# Changes to a minibinder against a Mesorhizobium winged helix-turn-helix protein

The starting design is a 63-residue minibinder with three helices. It rests mainly on helix 1, with support from helix 2 and the end of helix 3, against a winged helix-turn-helix domain-containing protein from an unclassified Mesorhizobium. All structures and outcomes here are computed, and none is a measured result.

Target sequence: MNVSKVISSIRSKSQKERDTMRARANEALAKGSVEARQLLDALDQYEAEERQQRIDHASSLPRAQLVIEAFKGHPMTENERNVVQALLDNPGLTSTGLSDKLGWGGQIWHKNFGTLCKNRIGSLWPAPYAEERDADFYCGVLADLSADHRWTIKPEAAEGFAALGLRPAKTT

Starting design: MDLELIVDHLVDMAYGSGVDEDEFKSFMESKKEYYAKNAESDEEAEEVDKYFSKEIEEYLKFF

Computed backbone of the complex, before any changes:
Amino acid sequence: MNVSKVISSIRSKSQKERDTMRARANEALAKGSVEARQLLDALDQYEAEERQQRIDHASSLPRAQLVIEAFKGHPMTENERNVVQALLDNPGLTSTGLSDKLGWGGQIWHKNFGTLCKNRIGSLWPAPYAEERDADFYCGVLADLSADHRWTIKPEAAEGFAALGLRPAKTT
Amino acid sequence: MDLELIVDHLVDMAYGSGVDEDEFKSFMESKKEYYAKNAESDEEAEEVDKYFSKEIEEYLKFF
Repeated sequence: MNVSKVISSIRSKSQKERDTMRARANEALAKGSVEARQLLDALDQYEAEERQQRIDHASSLPRAQLVIEAFKGHPMTENERNVVQALLDNPGLTSTGLSDKLGWGGQIWHKNFGTLCKNRIGSLWPAPYAEERDADFYCGVLADLSADHRWTIKPEAAEGFAALGLRPAKTT
Repeated sequence: MDLELIVDHLVDMAYGSGVDEDEFKSFMESKKEYYAKNAESDEEAEEVDKYFSKEIEEYLKFF
């Protein structure tokens, strides 16, 4: 394996391709490959640079503007719009409560909201970290979840959605 | 051990992160093993296993 050529190709790979490179490098490292460590270090450096560039971009614009860009670039389906509207209309409900507002059985509102956030995360800002998963909590980029499992939209997200034509209904 | 609160929190974290079916199952099974392993008795470990297994099966229906 020519590790220098592989390292120089990192920037031209997709994220899925880089994930595959990392997995293979971890296997080779477990077998004692010195070149695998070099590749893993290069992957770590690339990912750190990408994260910093995303942070710099997100810091250069108001968060409401990032929401407008993210949802214009990846328009909402009717279902996604209904999911967002339910939260806008009903701050402080559980996922079951929000699901009930949509006429859904169960408690799948947060599954749908998490998916729409995840699909647009590259155009927003970094999601908060969930220690329980050792991974990003994608709903947390646009909403807050309280200790008692109640959801509230972030003010900047609400502002961005309003500019896209989604506004809270008049409620008490 | 309040299993209902624990599972509700874990489901919020997983569903709220847009995981796929395999990721959800893997995550929840891992947590089931963790809580069963750290149970104070064999009876508590069996209760953990039963409760998590039932809840995982129900939540998987939504994928």

On binder helix 1, H9, M13 and S17 face the target loop carrying E132 and R133, as do the binder's F27 and K31 on helix 2. Binder D12 hydrogen-bonds to target H110 and H149, binder Y15 lies against target H110 and K111, and binder G16 makes a backbone-to-backbone hydrogen bond with target C139. At the binder's C-terminal end, Y59, F62 and F63 meet target Q107, I108 and K111, respectively.

1. With S17→I, V19→Y and E23→W, predicted binding is severely compromised compared with the starting design. The variant has no reliable placement on the target. Binder S17 hydrogen-bonds to target R133 and the backbone of D136, which an isoleucine side chain cannot do. That loss is a plausible cause, though the new bulk at loop position 19 and on helix 2 may also matter.

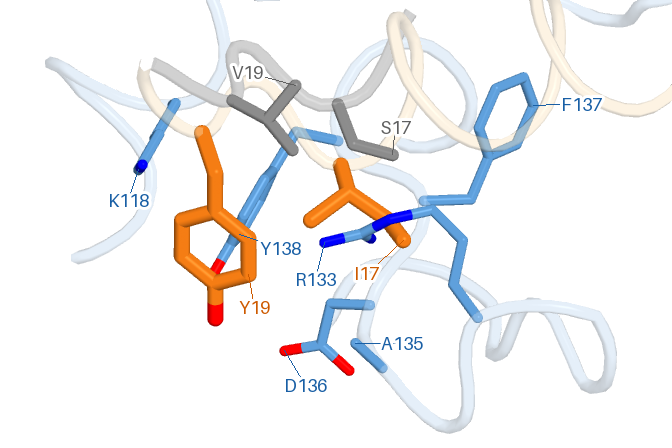
S17→I and V19→Y overlaid on the earlier design's pose near target R133, D136 and F137, with old side chains gray, new ones orange and target residues blue. These views use one predicted model apiece and draw its polar contacts as dashes; the discussion ignores those that don't recur across predictions.

2. The M13→W, S17→R, F62→V variant is predicted to bind much worse, and its position on the target is uncertain. Tryptophan may be too large for the space binder M13 fills against target E132, R133 and F137. Arginine at 17 brings a positive charge toward target R133, while valine at 62 offers less surface to target I108.

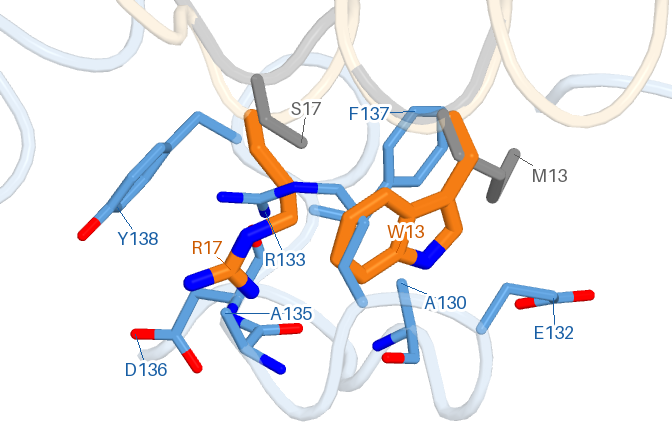
M13→W and S17→R overlaid on the earlier design's pose beside target E132, R133 and F137.

3. When D8→Y, V11→A and F27→M are introduced, the modelled complex is far weaker. No dependable pose emerges. Binder D8 and V11 only graze target H149 and H110, whereas binder F27 rests against target E132 and R133. Losing that ring could remove support from the interface or the binder's own fold, but the changes cannot be separated.

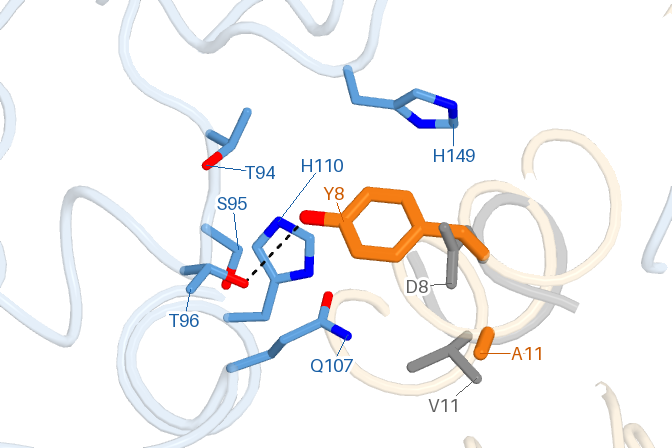
D8→Y and V11→A near target Q107, H110 and H149.

4. The predicted affinity of the Y15→N, G16→N variant is much lower, and its binding arrangement is unresolved. Asparagine lacks the broad ring that binder Y15 lays against target H110 and K111. Binder G16 comes close enough to bond with the backbone of target C139, so there is probably little room for a side chain there.

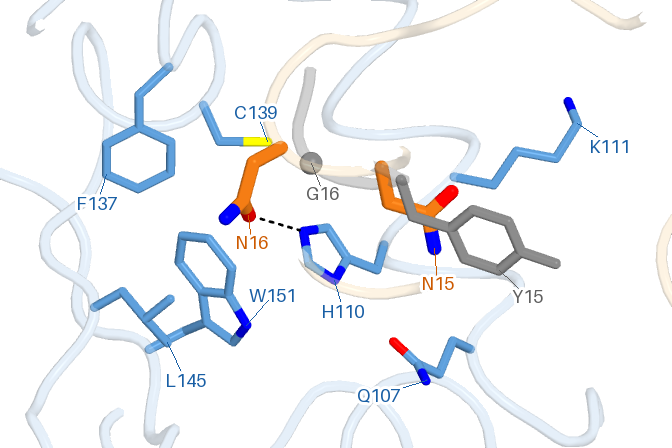
Y15→N and G16→N with target H110, K111 and C139.

5. In the computed complex, the D12→F, Y15→Q, E23→K variant binds far less favorably than the starting design. It does not settle into a clear position. Phenylalanine cannot reproduce the hydrogen bonds from binder D12 to target H110 and H149, and glutamine removes the ring at 15. Binder E23 has no stable target contact to lose.

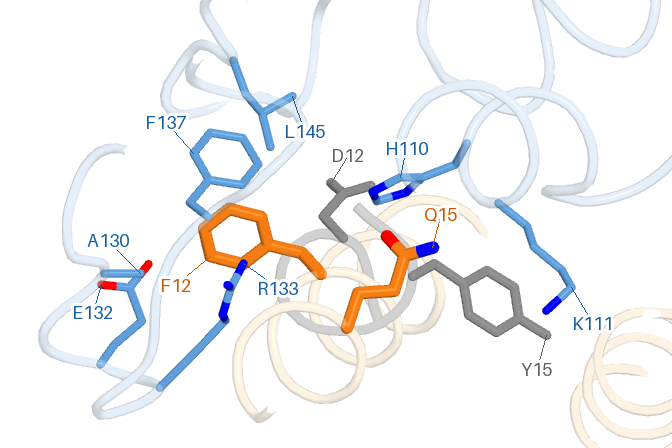
D12→F and Y15→Q near target H110, K111 and L145.

6. H9→T and A14→D are expected to weaken binding greatly, and the variant cannot be placed with confidence. Threonine is probably too short to replace binder H9, which hydrogen-bonds to target E132 and leans on H149. Binder A14 only brushes target R133, and aspartate, a poor helix former, may unsettle helix 1 at that point.

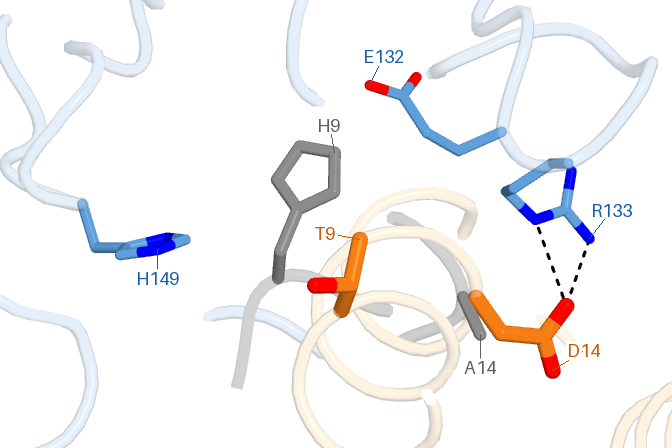
H9→T and A14→D beside target E132, R133 and H149.

7. With D8→S, Y15→S and K31→I, predicted binding is badly impaired. The pose is again uncertain. Serine at 15 leaves little to cover target H110 and K111, and isoleucine cannot supply the side-chain hydrogen bond from binder K31 to the backbone of target E132. Binder D8 has only a marginal contact at stake.

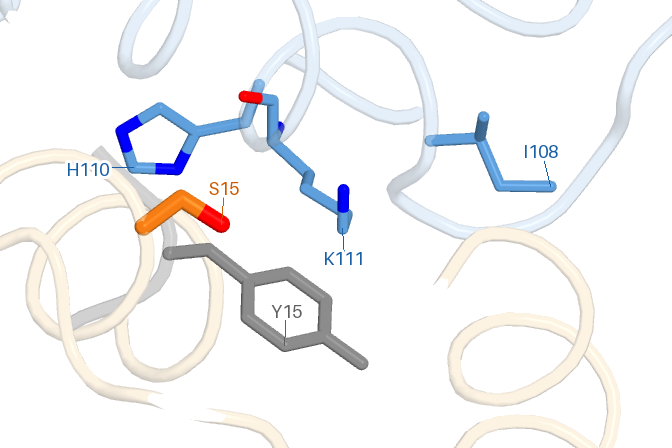
Y15→S near target I108, H110 and K111.

8. The M13→E, G16→V, G18→S variant is predicted to bind much worse, with no trustworthy pose. Glutamate at 13 puts a negative charge where methionine meets target E132 and F137. Valine at 16 may obstruct the close approach to target C139. Binder G18, in the loop after helix 1, bonds to target K118 through its backbone, which serine could in principle still do.

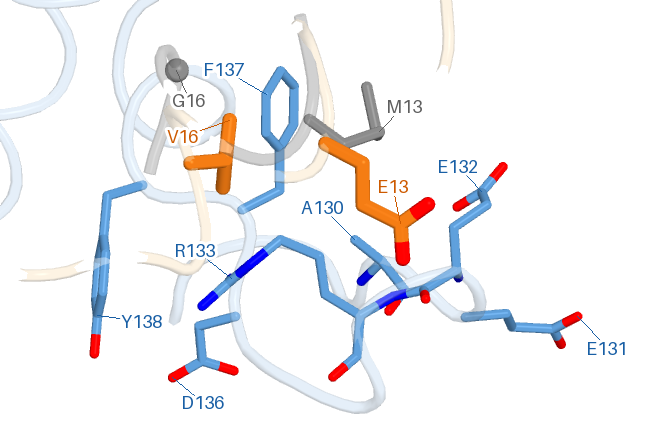
M13→E and G16→V overlaid on the earlier design's pose near target E132, R133 and F137.

9. When V11→I, Y15→F and E57→D are introduced, the modelled complex is far tighter, and this becomes the best design so far. Binder I11 now rests against target Q107, and binder F15 adds Q107 to its contacts with target H110 and K111. Binder D8 gains a backbone hydrogen bond to Q107, and binder D12 trades its bond to target H149 for one to S95. Some contact with target R133 and D136 is lost. Closer nonpolar packing around Q107 is the likely benefit, since binder position 57 stays off the interface, but no change is tested alone.

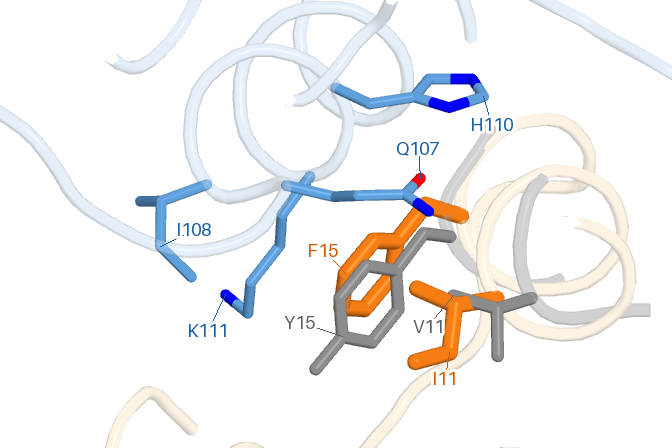
Y15→F and V11→I against target Q107, H110 and K111.

10. The predicted affinity of the H9→D, I11→V, F15→Y variant is much lower than that of the best design so far. Its placement is unreliable. Two changes reverse the substitutions that brought binder positions 11 and 15 against target Q107. The other replaces a histidine bonded to target E132 and H149 with an aspartate that could repel E132.

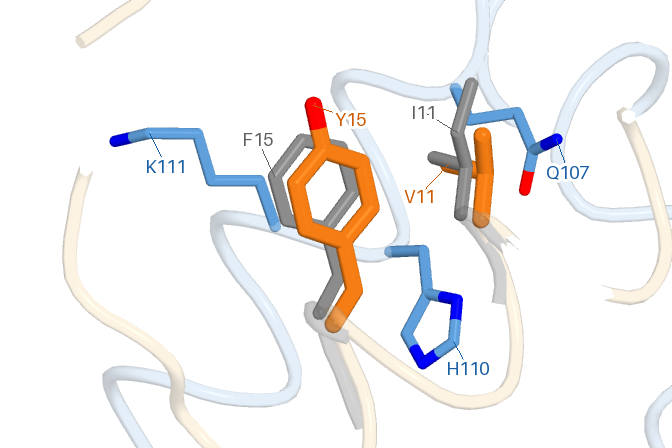
F15→Y and I11→V near target Q107, H110 and K111.

11. In the computed complex, the D12→E, G18→A, F62→Y variant binds more favorably and becomes the best design so far. The longer acid at binder position 12 hydrogen-bonds to target H149 and stays against H110 and L145, giving up bonds to S95, Q107 and H110. Binder A18 exchanges a backbone bond to target K118 for packing against G114, K118 and Y138, which suggests that its methyl group fills a small gap. Binder Y62 keeps the phenylalanine's contacts with target I108 and K111. Elsewhere, binder M13 regains target R133 and binder H9 leaves target H149.

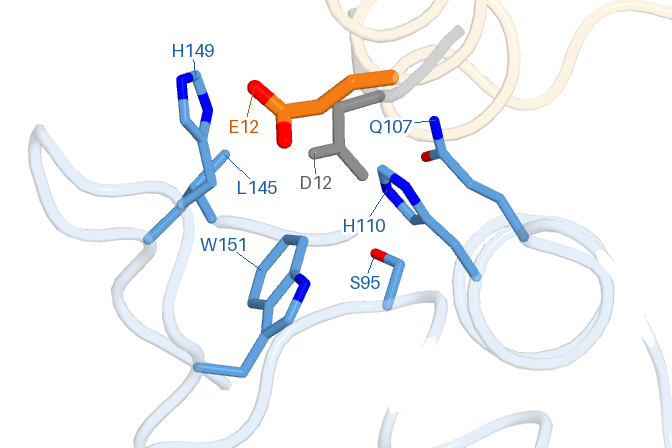
D12→E among target H110, L145 and H149.

12. H9→L, L10→Y and V19→E are expected to weaken binding. Binder L9 loses the hydrogen bond to target E132 and only grazes H149, while binder Y10 and E19 make no lasting target contact. Binder G16 also loses its backbone bond to target C139, and binder S17 bonds to target D136 in place of R133. Helix 1 seems to sit differently, though the responsible change is unclear.

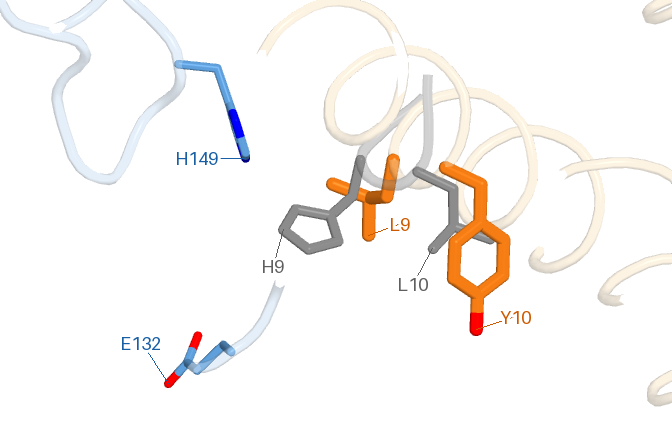
H9→L and L10→Y near target E132 and H149.

13. With V19→F and E58→Y, predicted binding improves, making this the best design so far. Binder F19 lies against target R133, which valine hardly reached, and an aromatic ring is a good partner for arginine's flat, charged end. Binder Y58 on helix 3 only skims target G105, G106 and I108. Binder M13 and S17 gain hydrogen bonds to target R133 and D136, respectively, while the bond from binder H9 to target E132 and some nearby packing disappear. The contacts point to F19 as the larger contributor, without proving it.

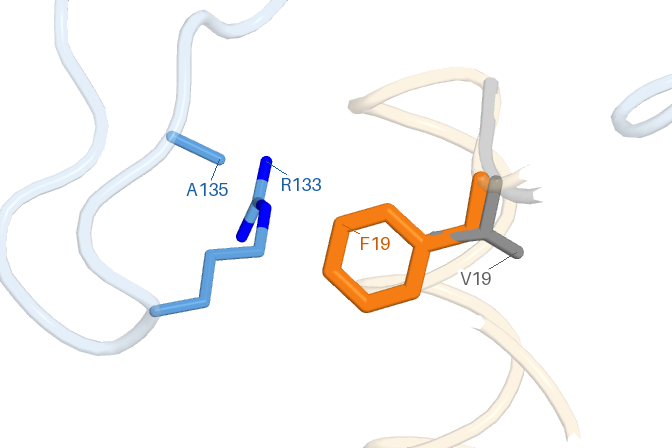
V19→F beside target R133 and A135.

14. The I11→V, M13→I, F15→Q variant is predicted to bind much worse than the best design so far, and it has no well-defined pose. Valine shortens the reach to target Q107, and glutamine removes the ring spanning target Q107, H110 and K111. Branched isoleucine may also fit against target E132 and R133 less easily than flexible methionine.

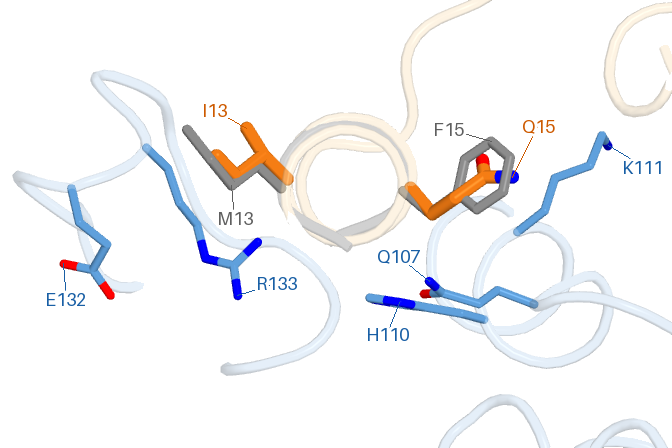
F15→Q and M13→I with target Q107, H110, K111, E132 and R133.

15. When Y59→L and F63→L are introduced, the modelled complex is far weaker. Binder Y59 hydrogen-bonds to the backbone of target Q107 and rests against Q107 and I108, and leucine keeps none of this. Binder L63 still meets target K111, although the neighboring Y62 loses its packing there. Position 59 is therefore the likelier source of the drop.

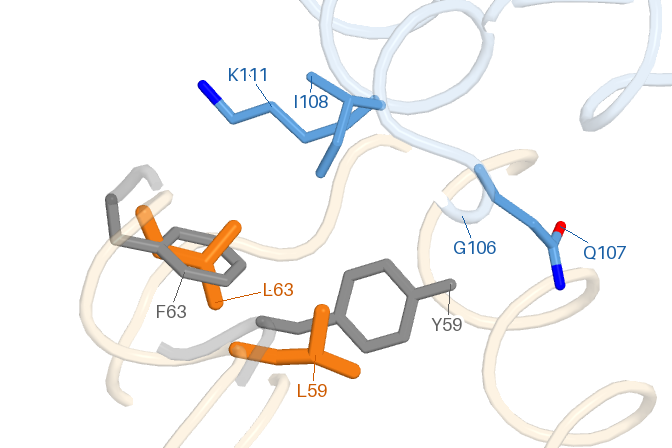
Y59→L and F63→L near target Q107, I108 and K111.

16. The predicted affinity of the F15→A, S17→R, A18→Q variant is much lower, and its position on the target is unclear. Alanine strips away the ring at 15, and arginine replaces the small serine that bonds to target R133 and D136. Glutamine may crowd the spot where binder A18 meets target G114 and K118.

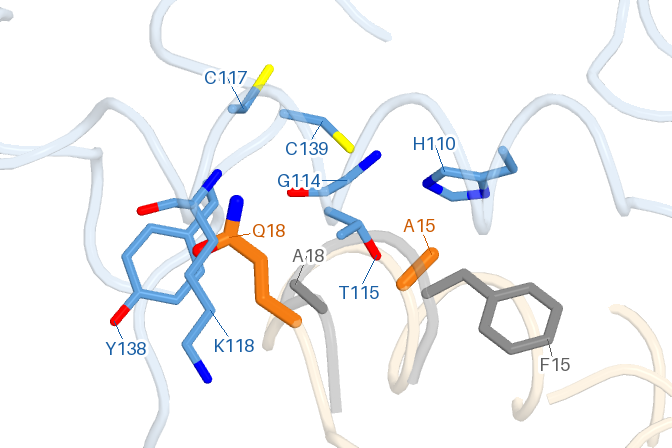
F15→A and A18→Q overlaid on the earlier design's pose near target H110, G114 and K118.

17. In the computed complex, the E12→K, F15→N, Y58→E variant binds far less favorably than the best design so far. Binder K12 contacts target Q107 and H110 but abandons L145 and H149, suggesting that lysine cannot stand in for the acid. Binder N15 keeps target H110 and K111 but loses Q107. Binder E58 makes no persistent contact, and the neighboring Y59 also lets go of target Q107.

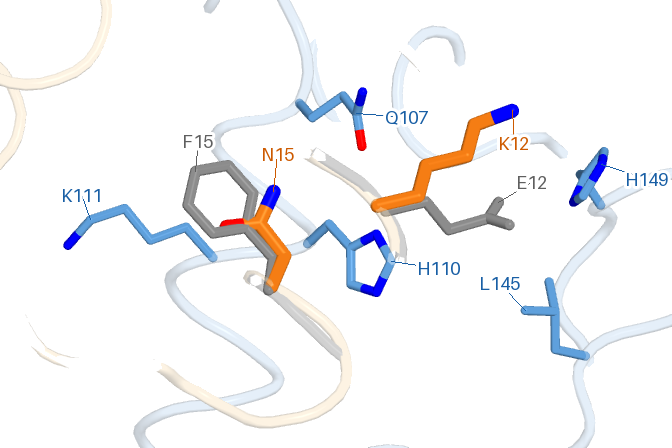
F15→N and E12→K among target Q107, H110, K111 and H149.

18. A18→L and Y58→W are expected to weaken binding. Yet both residues touch more of the target: binder L18 adds Y138, and binder W58 settles against G105, G106 and I108. The cost appears along helix 1, where binder E12 and G16 lose contacts with target H110, and a backbone bond to target R133 passes from binder M13 to G16. The extra bulk may push the helix out of its seat.

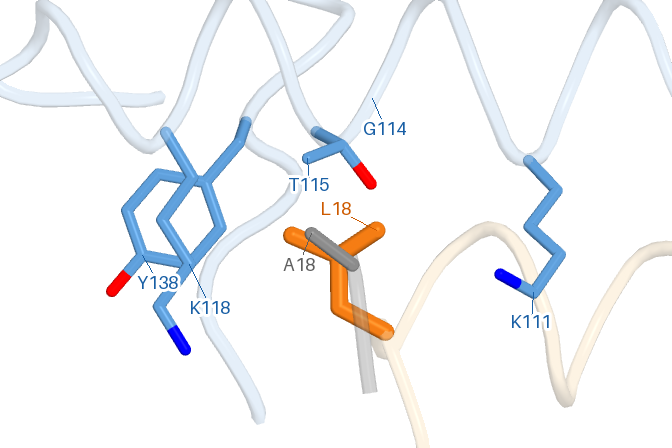
A18→L beside target G114, K118 and Y138.

19. With Y58→H, Y59→L and F63→H, predicted binding is severely compromised. Binder H58 and L59 have no stable target contacts, and binder H63 only brushes target I108 and K111. Binder Y62, though unchanged, loses its hold on both of those residues. The end of helix 3 appears to need its aromatic residues working together.

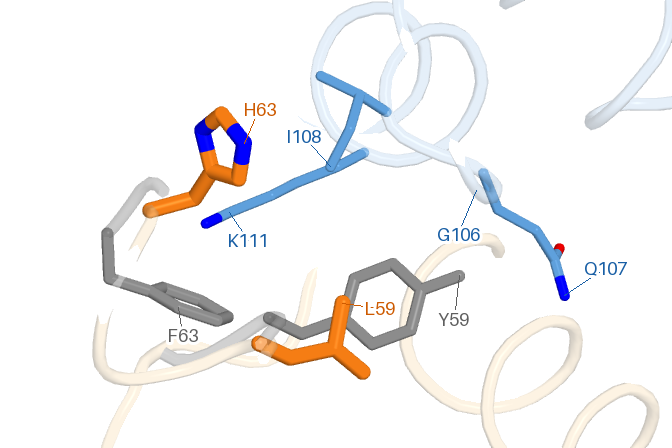
Y59→L and F63→H near target Q107, I108 and K111.

The best design overall is variant 13, which has a confidently modelled interface and is predicted to bind far better than the starting design. It carries V11→I, Y15→F and E57→D from variant 9, then D12→E, G18→A and F62→Y from variant 11, and its own V19→F and E58→Y.

Final design: MDLELIVDHLIEMAFGSAFDEDEFKSFMESKKEYYAKNAESDEEAEEVDKYFSKEIDYYLKYF

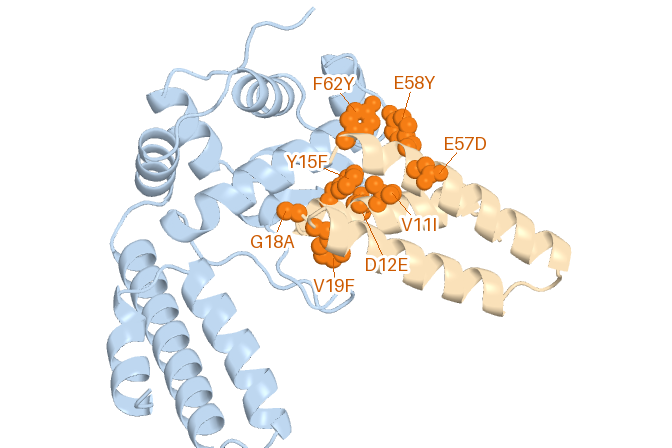
The whole final complex, with the target pale blue, the binder pale orange and side chains that differ from the start as orange spheres.

The predictions favor a binder whose helix 1 lies close against the target, with isoleucine at 11 and phenylalanine at 15 covering target Q107, H110 and K111. They favor an acid at binder position 12, with glutamate reaching target H149, and methionine at 13 beside target E132 and R133. The end of this helix suits small residues: glycine at 16 for backbone bonds to target H110, Y138 and C139, serine at 17 for target R133 and D136, and alanine at 18 against target G114 and K118. Aromatic residues are favored on either flank, with binder F19 on target R133 and binder Y59, Y62 and F63 along target Q107, I108 and K111.

The predictions disfavor losing the ring at binder position 15 or 59, putting lysine or phenylalanine at 12, and adding bulk at 16 to 18, even where it adds contacts. Every variant combines several changes, so each single-position preference remains an inference.